# A nanobody against a Tudor domain-containing protein

The surface that this nanobody covers on its target, a Tudor domain-containing protein, combines a set of strands, proline-bearing loops and the charged side of a helix. All structures are modelled, and every gain, loss or tie in binding is a computed estimate, not a measurement.

Target: MIKFSELKKGDYVLAQSDGQAWRAEVVDFNNDEKEVCVNNGVQDLYFMPENLFPLPVDEEQLLKLKFTKHVNDDGSVKYMKGAFRIQTHKQDDFSQFEMWYRDEKRIMTHAIPMHVLQNHYLAMTKVHLTDDVI

Starting nanobody: QVQLQESGGGLVQAGGSLRLSCAASGSNLSNAPFGWYRQAPGKQRELVAAIVFNGETYYANSVKGRFTISRDNAANTVYLQMNSLKPEDTAVYYCNVIRLGSGYRADNYWGQGTQVTVSS

The predicted pose of the binder on its target:
């Protein structure tokens, strides 16, 4: 399960319930019931933390967030959103990559979930990485 | 299409061990979240253990310290090592994988299940 303390509004997670799963956005918390309210693209639903899983960073998730892709001659790829970019050794391979914002660089030597990428993006740019961000 | 085949179930005495295997076939599975679920008669299916794309693992409280999930990406296979088995672990065990799609809905794939029976 994702650590509850790592989640904030706007984070993307994988929500699963009895034979169904979907990409969801954290929209609220119910502290009394220790539940997370997520939006599945249609409605708000409450999930216990044990039914929320890390959503992997991949090309499809970045394109949904309006990143643009540039494939270099050597097969490496840049995924760009404004002044922020992610550089990978090959297309759709996020096992190791770099994040850049202006002159700040962070190197990932392992795959990270979307909500961790969103934390890095916020820390580097001071803007949330969500569907509402241009 | 993703296909899952479980094996390794059977009858075992309390305190014994079993190792379940889930062989997967299909594209896009090396980073997919895998889970082991179980369903006892008259009960809802429950998560037992999960392993996600970065190797991070999750366990139900009832099995922590006794069960271990692991993954072999080269063999496209996920394992559940079950130690110190108890009669209450008796259930059909299902392997599950989630494949992310382009929309909000992800696809769940399930094996046919393997019976684990723990005698007292």

Residues are numbered sequentially along each chain, without an antibody numbering scheme. At the start, the binder's CDR2 lies against the target loops around P54 and P113, while CDR3 runs along target residues Q16 to R23 and reaches the helix at E60. Each design is made from, and compared with, the best sequence so far, called the template.

Design 1. With A to Y at position 50 and F to D at position 53, both in CDR2, predicted affinity declines. In the template, binder A50 grazes the target's own F53, and binder F53 rests on target P54, P56, A111, I112 and P113. The variant has no reliable pose. A carboxylate on this nonpolar patch and added bulk at 50 are both plausible costs.

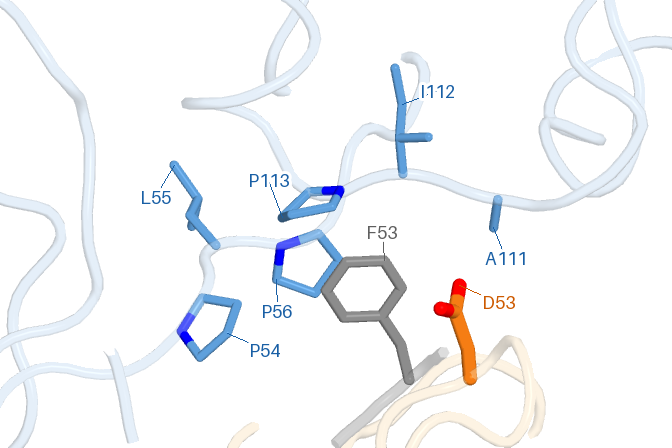
F to D at position 53 beside target P54, P56 and P113, with the old side chain gray, the new one orange and target residues blue. The close-ups each come from a single predicted structure, whose polar contacts are dashed; the description keeps to bonds found in a majority of the models.

Design 2. For F to V at position 53 alone, predicted binding is weaker than the template's. Again the model settles on no dependable pose. Valine is nonpolar, but probably too short to span the prolines that the phenyl ring covers.

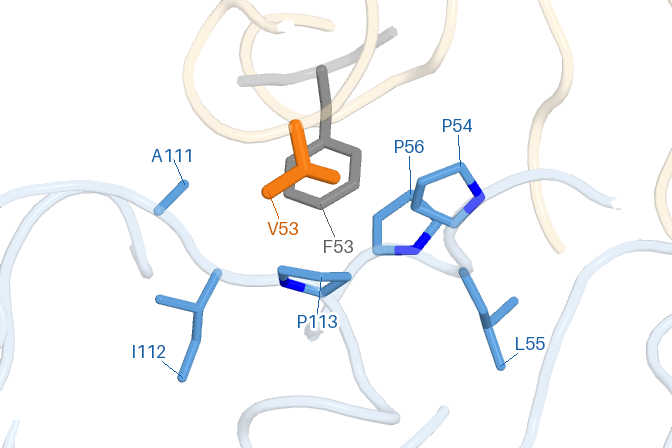
F to V at position 53, with target P54, P56, I112 and P113.

Design 3. A to V at position 106, in CDR3, sends predicted binding up. The alanine packs against target A21 and pairs with its backbone. Valine no longer shows that pairing but touches both A21 and W22, and the wider nonpolar contact may explain the gain. This design becomes the template.

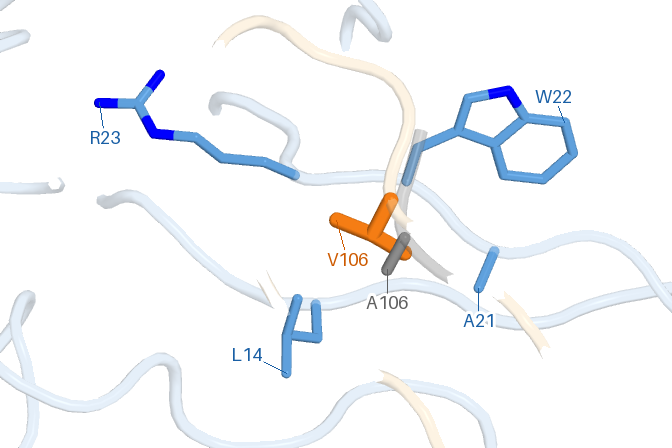
A to V at position 106, with target L14, A21, W22 and R23.

Design 4. The variant with L to Y at position 100 and Y to N at position 104 shows much poorer predicted binding. In the template's CDR3, L100 sits against target L14, L55 and P56, while Y104 pairs with the backbone of target R23 and leans on N40 and G41. The variant cannot be placed with confidence, and the two mutations cannot be judged separately.

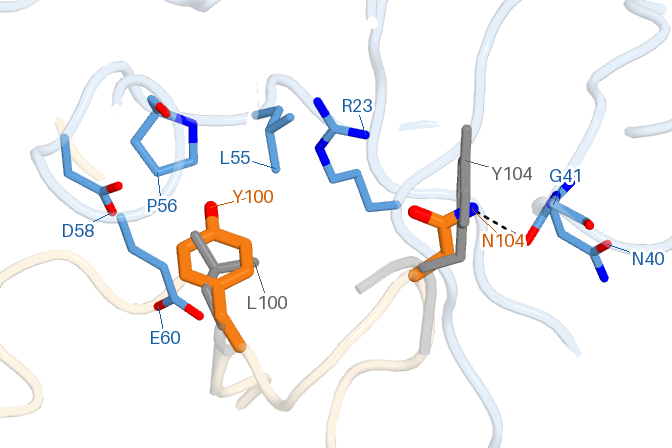
L to Y at position 100 and Y to N at position 104, with target R23, N40, G41, L55 and P56.

Design 5. With Y to Q at position 58 in CDR2 and N to R at position 108 in CDR3, computed affinity falls sharply. Binder Y58 lies on target M1 and P54, and binder N108 hydrogen-bonds to target Q16 and the G19 backbone. No trustworthy pose emerges. Arginine may be too long to reproduce the asparagine's bonds, though its share of the loss is unknown.

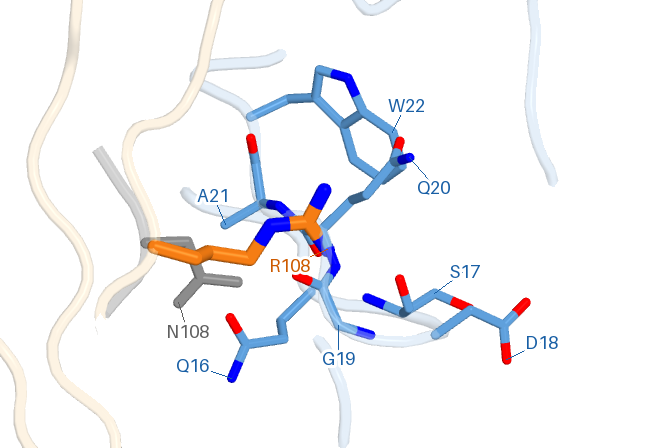
N to R at position 108 near target Q16 and G19, with the variant laid onto the earlier design's pose.

Design 6. For S to N at position 102, in CDR3, modelled binding seems weaker than the template's. A backbone hydrogen bond between the serine and target E60 gives way to simple packing. Binder G101 and G103 gain backbone bonds to target R23, while binder N108 loses touch with target A21. The loop appears to rearrange at a net cost.

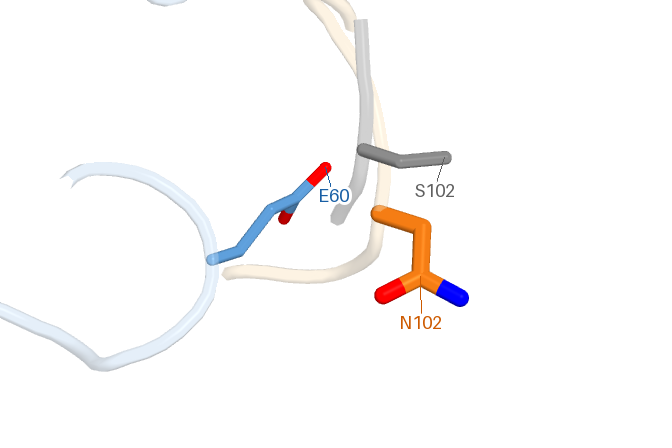
S to N at position 102, beside target E60.

Design 7. P to T at position 33 in CDR1, together with N to Y at position 54 in CDR2, raises predicted binding greatly. Residue 33 exchanges target L14 for target F53. Residue 54, which only brushed target A111, now lays a ring against target P54 and P113, and binder F53 adds target L55. Aromatic packing on prolines may outweigh the hydrogen bonds that binder Y37 and N96 lose to target Q16, but neither mutation is tested alone. Both enter the template.

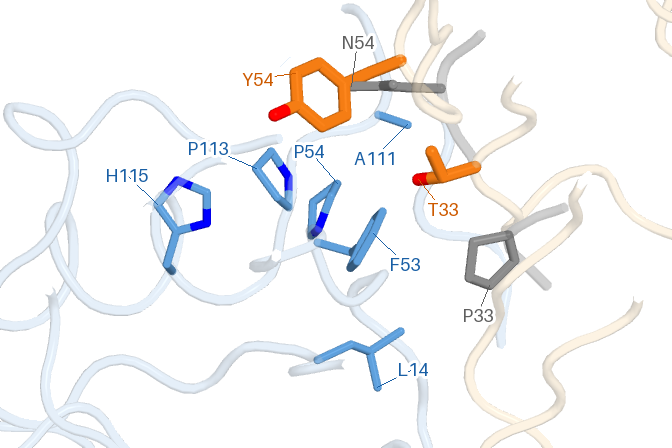
P to T at position 33 and N to Y at position 54, with target L14, F53, P54 and P113.

Design 8. The variant with F to I at position 53 and Y to Q at position 104 shows far poorer predicted binding. Isoleucine keeps only target P56 from the phenylalanine's broad footprint. Binder Y104, which in this template lies across target R23, E60, Q61 and K64, is replaced by a glutamine that bonds to target D131 instead. Two packing surfaces shrink together, and both may contribute.

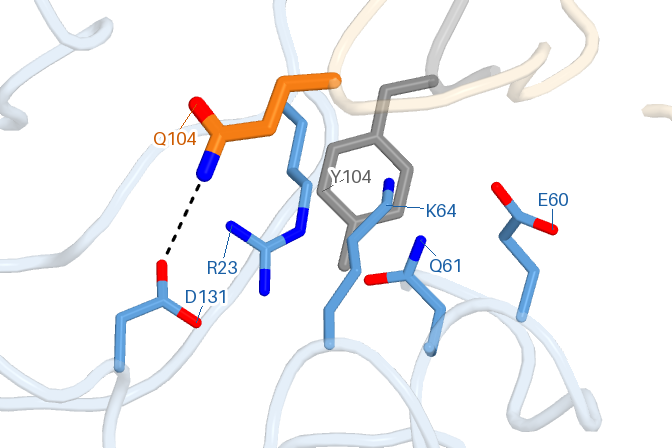
Y to Q at position 104, with target R23, E60, Q61, K64 and D131.

Design 9. With F to Y at position 53, expected affinity declines. Like isoleucine, tyrosine retains only target P56, and binder T33 loses target F53. The added hydroxyl probably keeps the ring from seating in its nonpolar site.

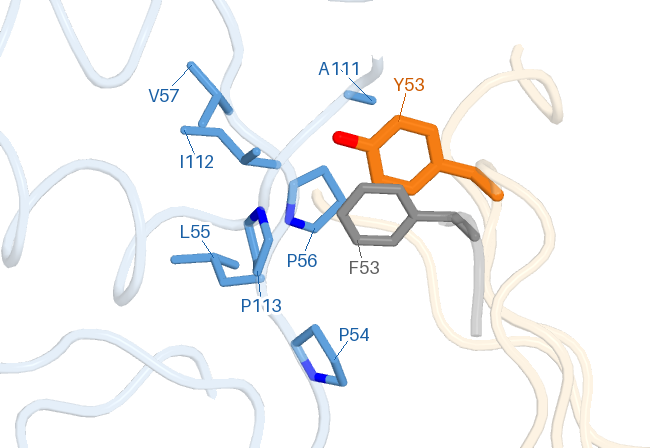
F to Y at position 53, with target P54, L55, P56, I112 and P113.

Design 10. For Y to P at position 104 with N to V at position 108, predicted binding is far below the template's. Proline gives up the tyrosine's packing and scarcely reaches target K64. Valine fits against target G19, Q20 and A21, but its side chain cannot hydrogen-bond to Q16. Either loss could matter.

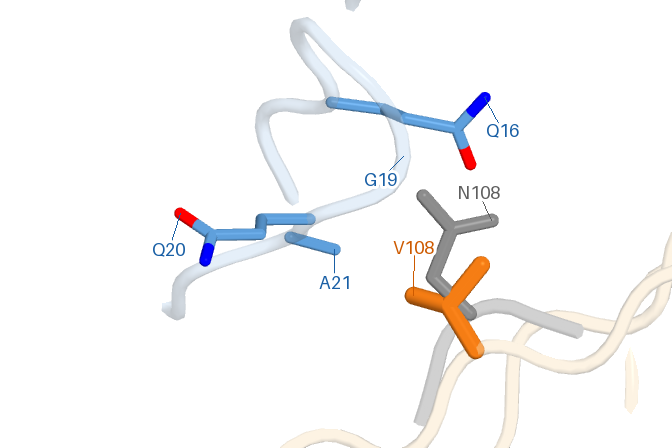
N to V at position 108, with target Q16, G19, Q20 and A21.

Design 11. N to S at position 28, in CDR1, leaves predicted binding essentially flat. Neither residue makes lasting contact with the target, and the template is kept.

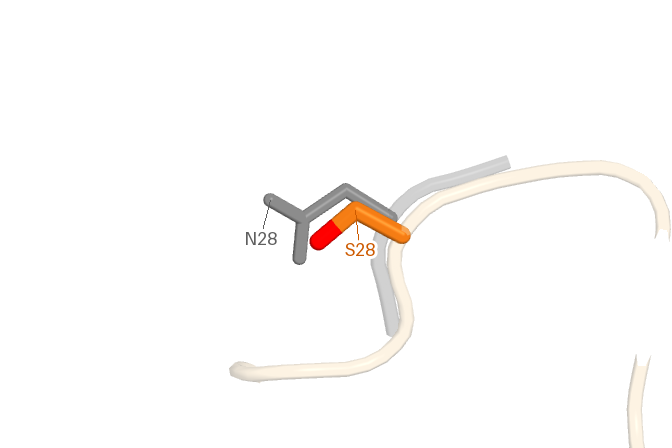
N to S at position 28, with no target residue near enough to draw.

Design 12. The variant with Y to K at position 104 shows poorer computed binding. Where the ring covers target R23, E60, Q61 and K64, lysine only skims K64. It lacks a flat packing face, and its charge may sit badly near R23 and K64.

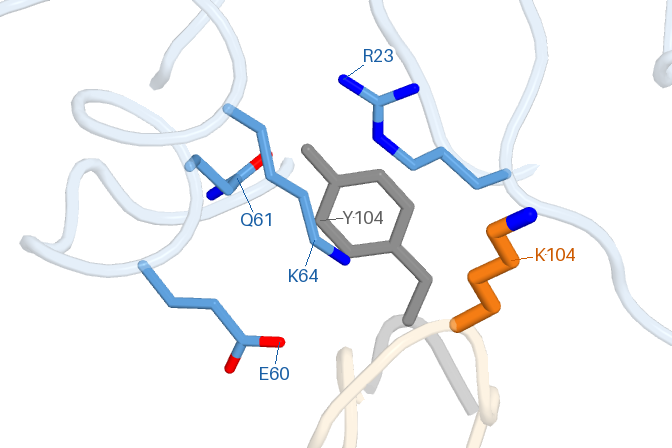
Y to K at position 104, with target R23, E60, Q61 and K64.

Design 13. With A to S at position 50, predicted affinity drops steeply. Packing on target M1 dwindles to a touch, binder F53 loses target L55, and binder L100 loses target R23 and Q61. A hydroxyl may be unwelcome in this snug spot, although the contacts only partly explain so large an effect.

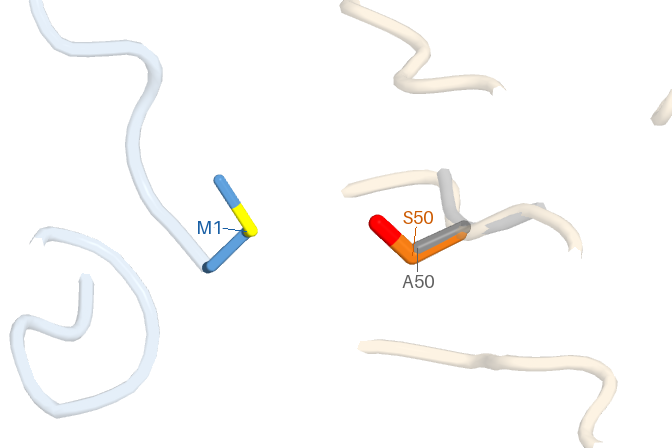
A to S at position 50 beside target M1, with the old binder laid onto the new pose.

Design 14. For Y to W at position 104, modelled binding seems lower than the template's. Tryptophan covers the same target residues, but binder A50 loses target M1, and binder L100 trades target R23 for P56. The larger ring may shift the binder, though new hydrogen bonds elsewhere leave the explanation uncertain.

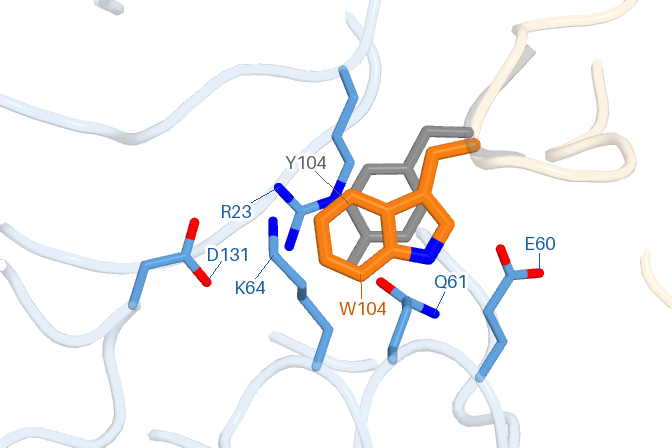
Y to W at position 104, with target R23, E60, Q61 and K64.

Design 15. Y to G at position 58 moves predicted binding up. Most of this residue's contact with target M1 disappears, yet binder Y37 and N96 regain their hydrogen bonds to target Q16, and binder V106 reaches target R23. Removing the ring may let the binder settle closer to the strands. This design becomes the template.

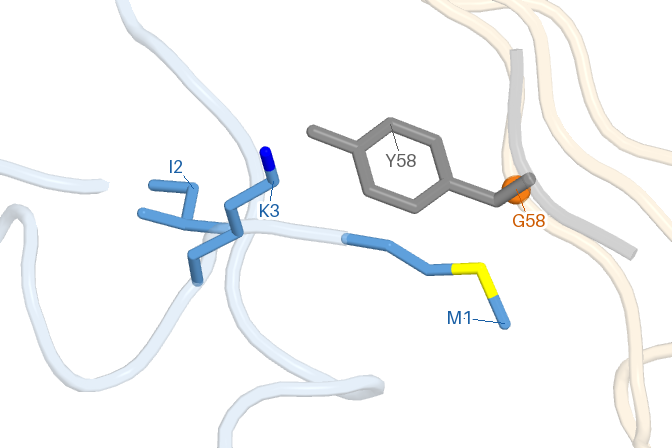
Y to G at position 58, with target M1, I2 and K3.

Design 16. The variant with S to E at position 102 shows about the same predicted binding. Both residues only graze target E60, which may be why the like charge carries no evident penalty. The mutation is not kept.

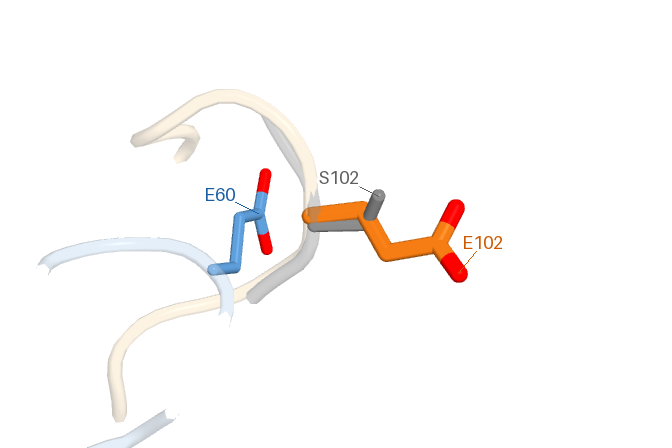
S to E at position 102, beside target E60.

Design 17. With R to P at position 99, in CDR3, computed affinity declines heavily. The arginine itself hardly meets target L14, and proline makes no stable contact. However, binder I98 loses L14, and binder L100 slides from target R23 and L55 to P56 and D58. Proline probably distorts the backbone that positions these neighbours.

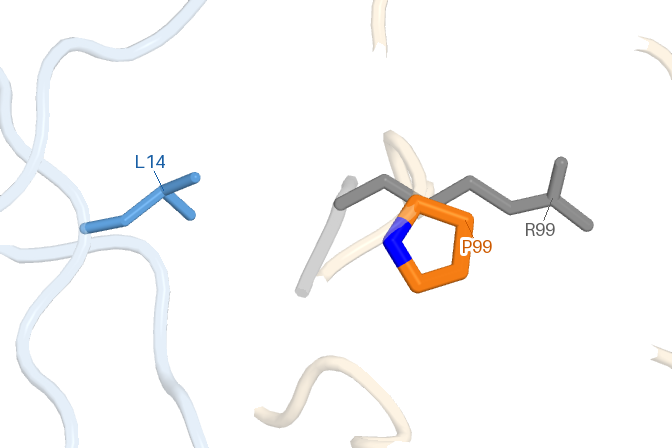
R to P at position 99, near target L14.

The best overall is design 15, which has a confidently modelled interface and is predicted to bind far better than the starting nanobody. It carries P to T at position 33, N to Y at position 54, Y to G at position 58 and A to V at position 106.

Final nanobody: QVQLQESGGGLVQAGGSLRLSCAASGSNLSNATFGWYRQAPGKQRELVAAIVFYGETGYANSVKGRFTISRDNAANTVYLQMNSLKPEDTAVYYCNVIRLGSGYRVDNYWGQGTQVTVSS

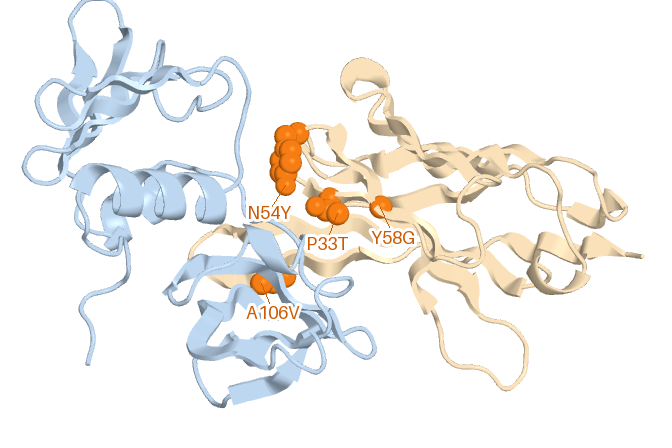
The final complex, with the target pale blue, the binder pale orange and the side chains that differ from the start as orange spheres.

On the target's proline-bearing loops, the predictions favor aromatic cover: phenylalanine at binder position 53, where smaller or more polar residues and even tyrosine fare worse, and tyrosine at 54, supported only as a pair with threonine at 33. Near the target's N terminus, they favor alanine at binder position 50 and glycine over tyrosine at 58.

Along the strands and helix, the favored binder offers nonpolar I98, L100 and V106, and a tyrosine at 104 against target R23, Q61 and K64, where neither lysine nor tryptophan matches it. Binder Y37, N96 and N108 supply hydrogen bonds to target Q16, although such bonds alone do not ensure a predicted gain. The models tolerate serine at binder position 28 and glutamate at 102, but argue against asparagine at 102, a hydroxyl at 50 and proline at 99.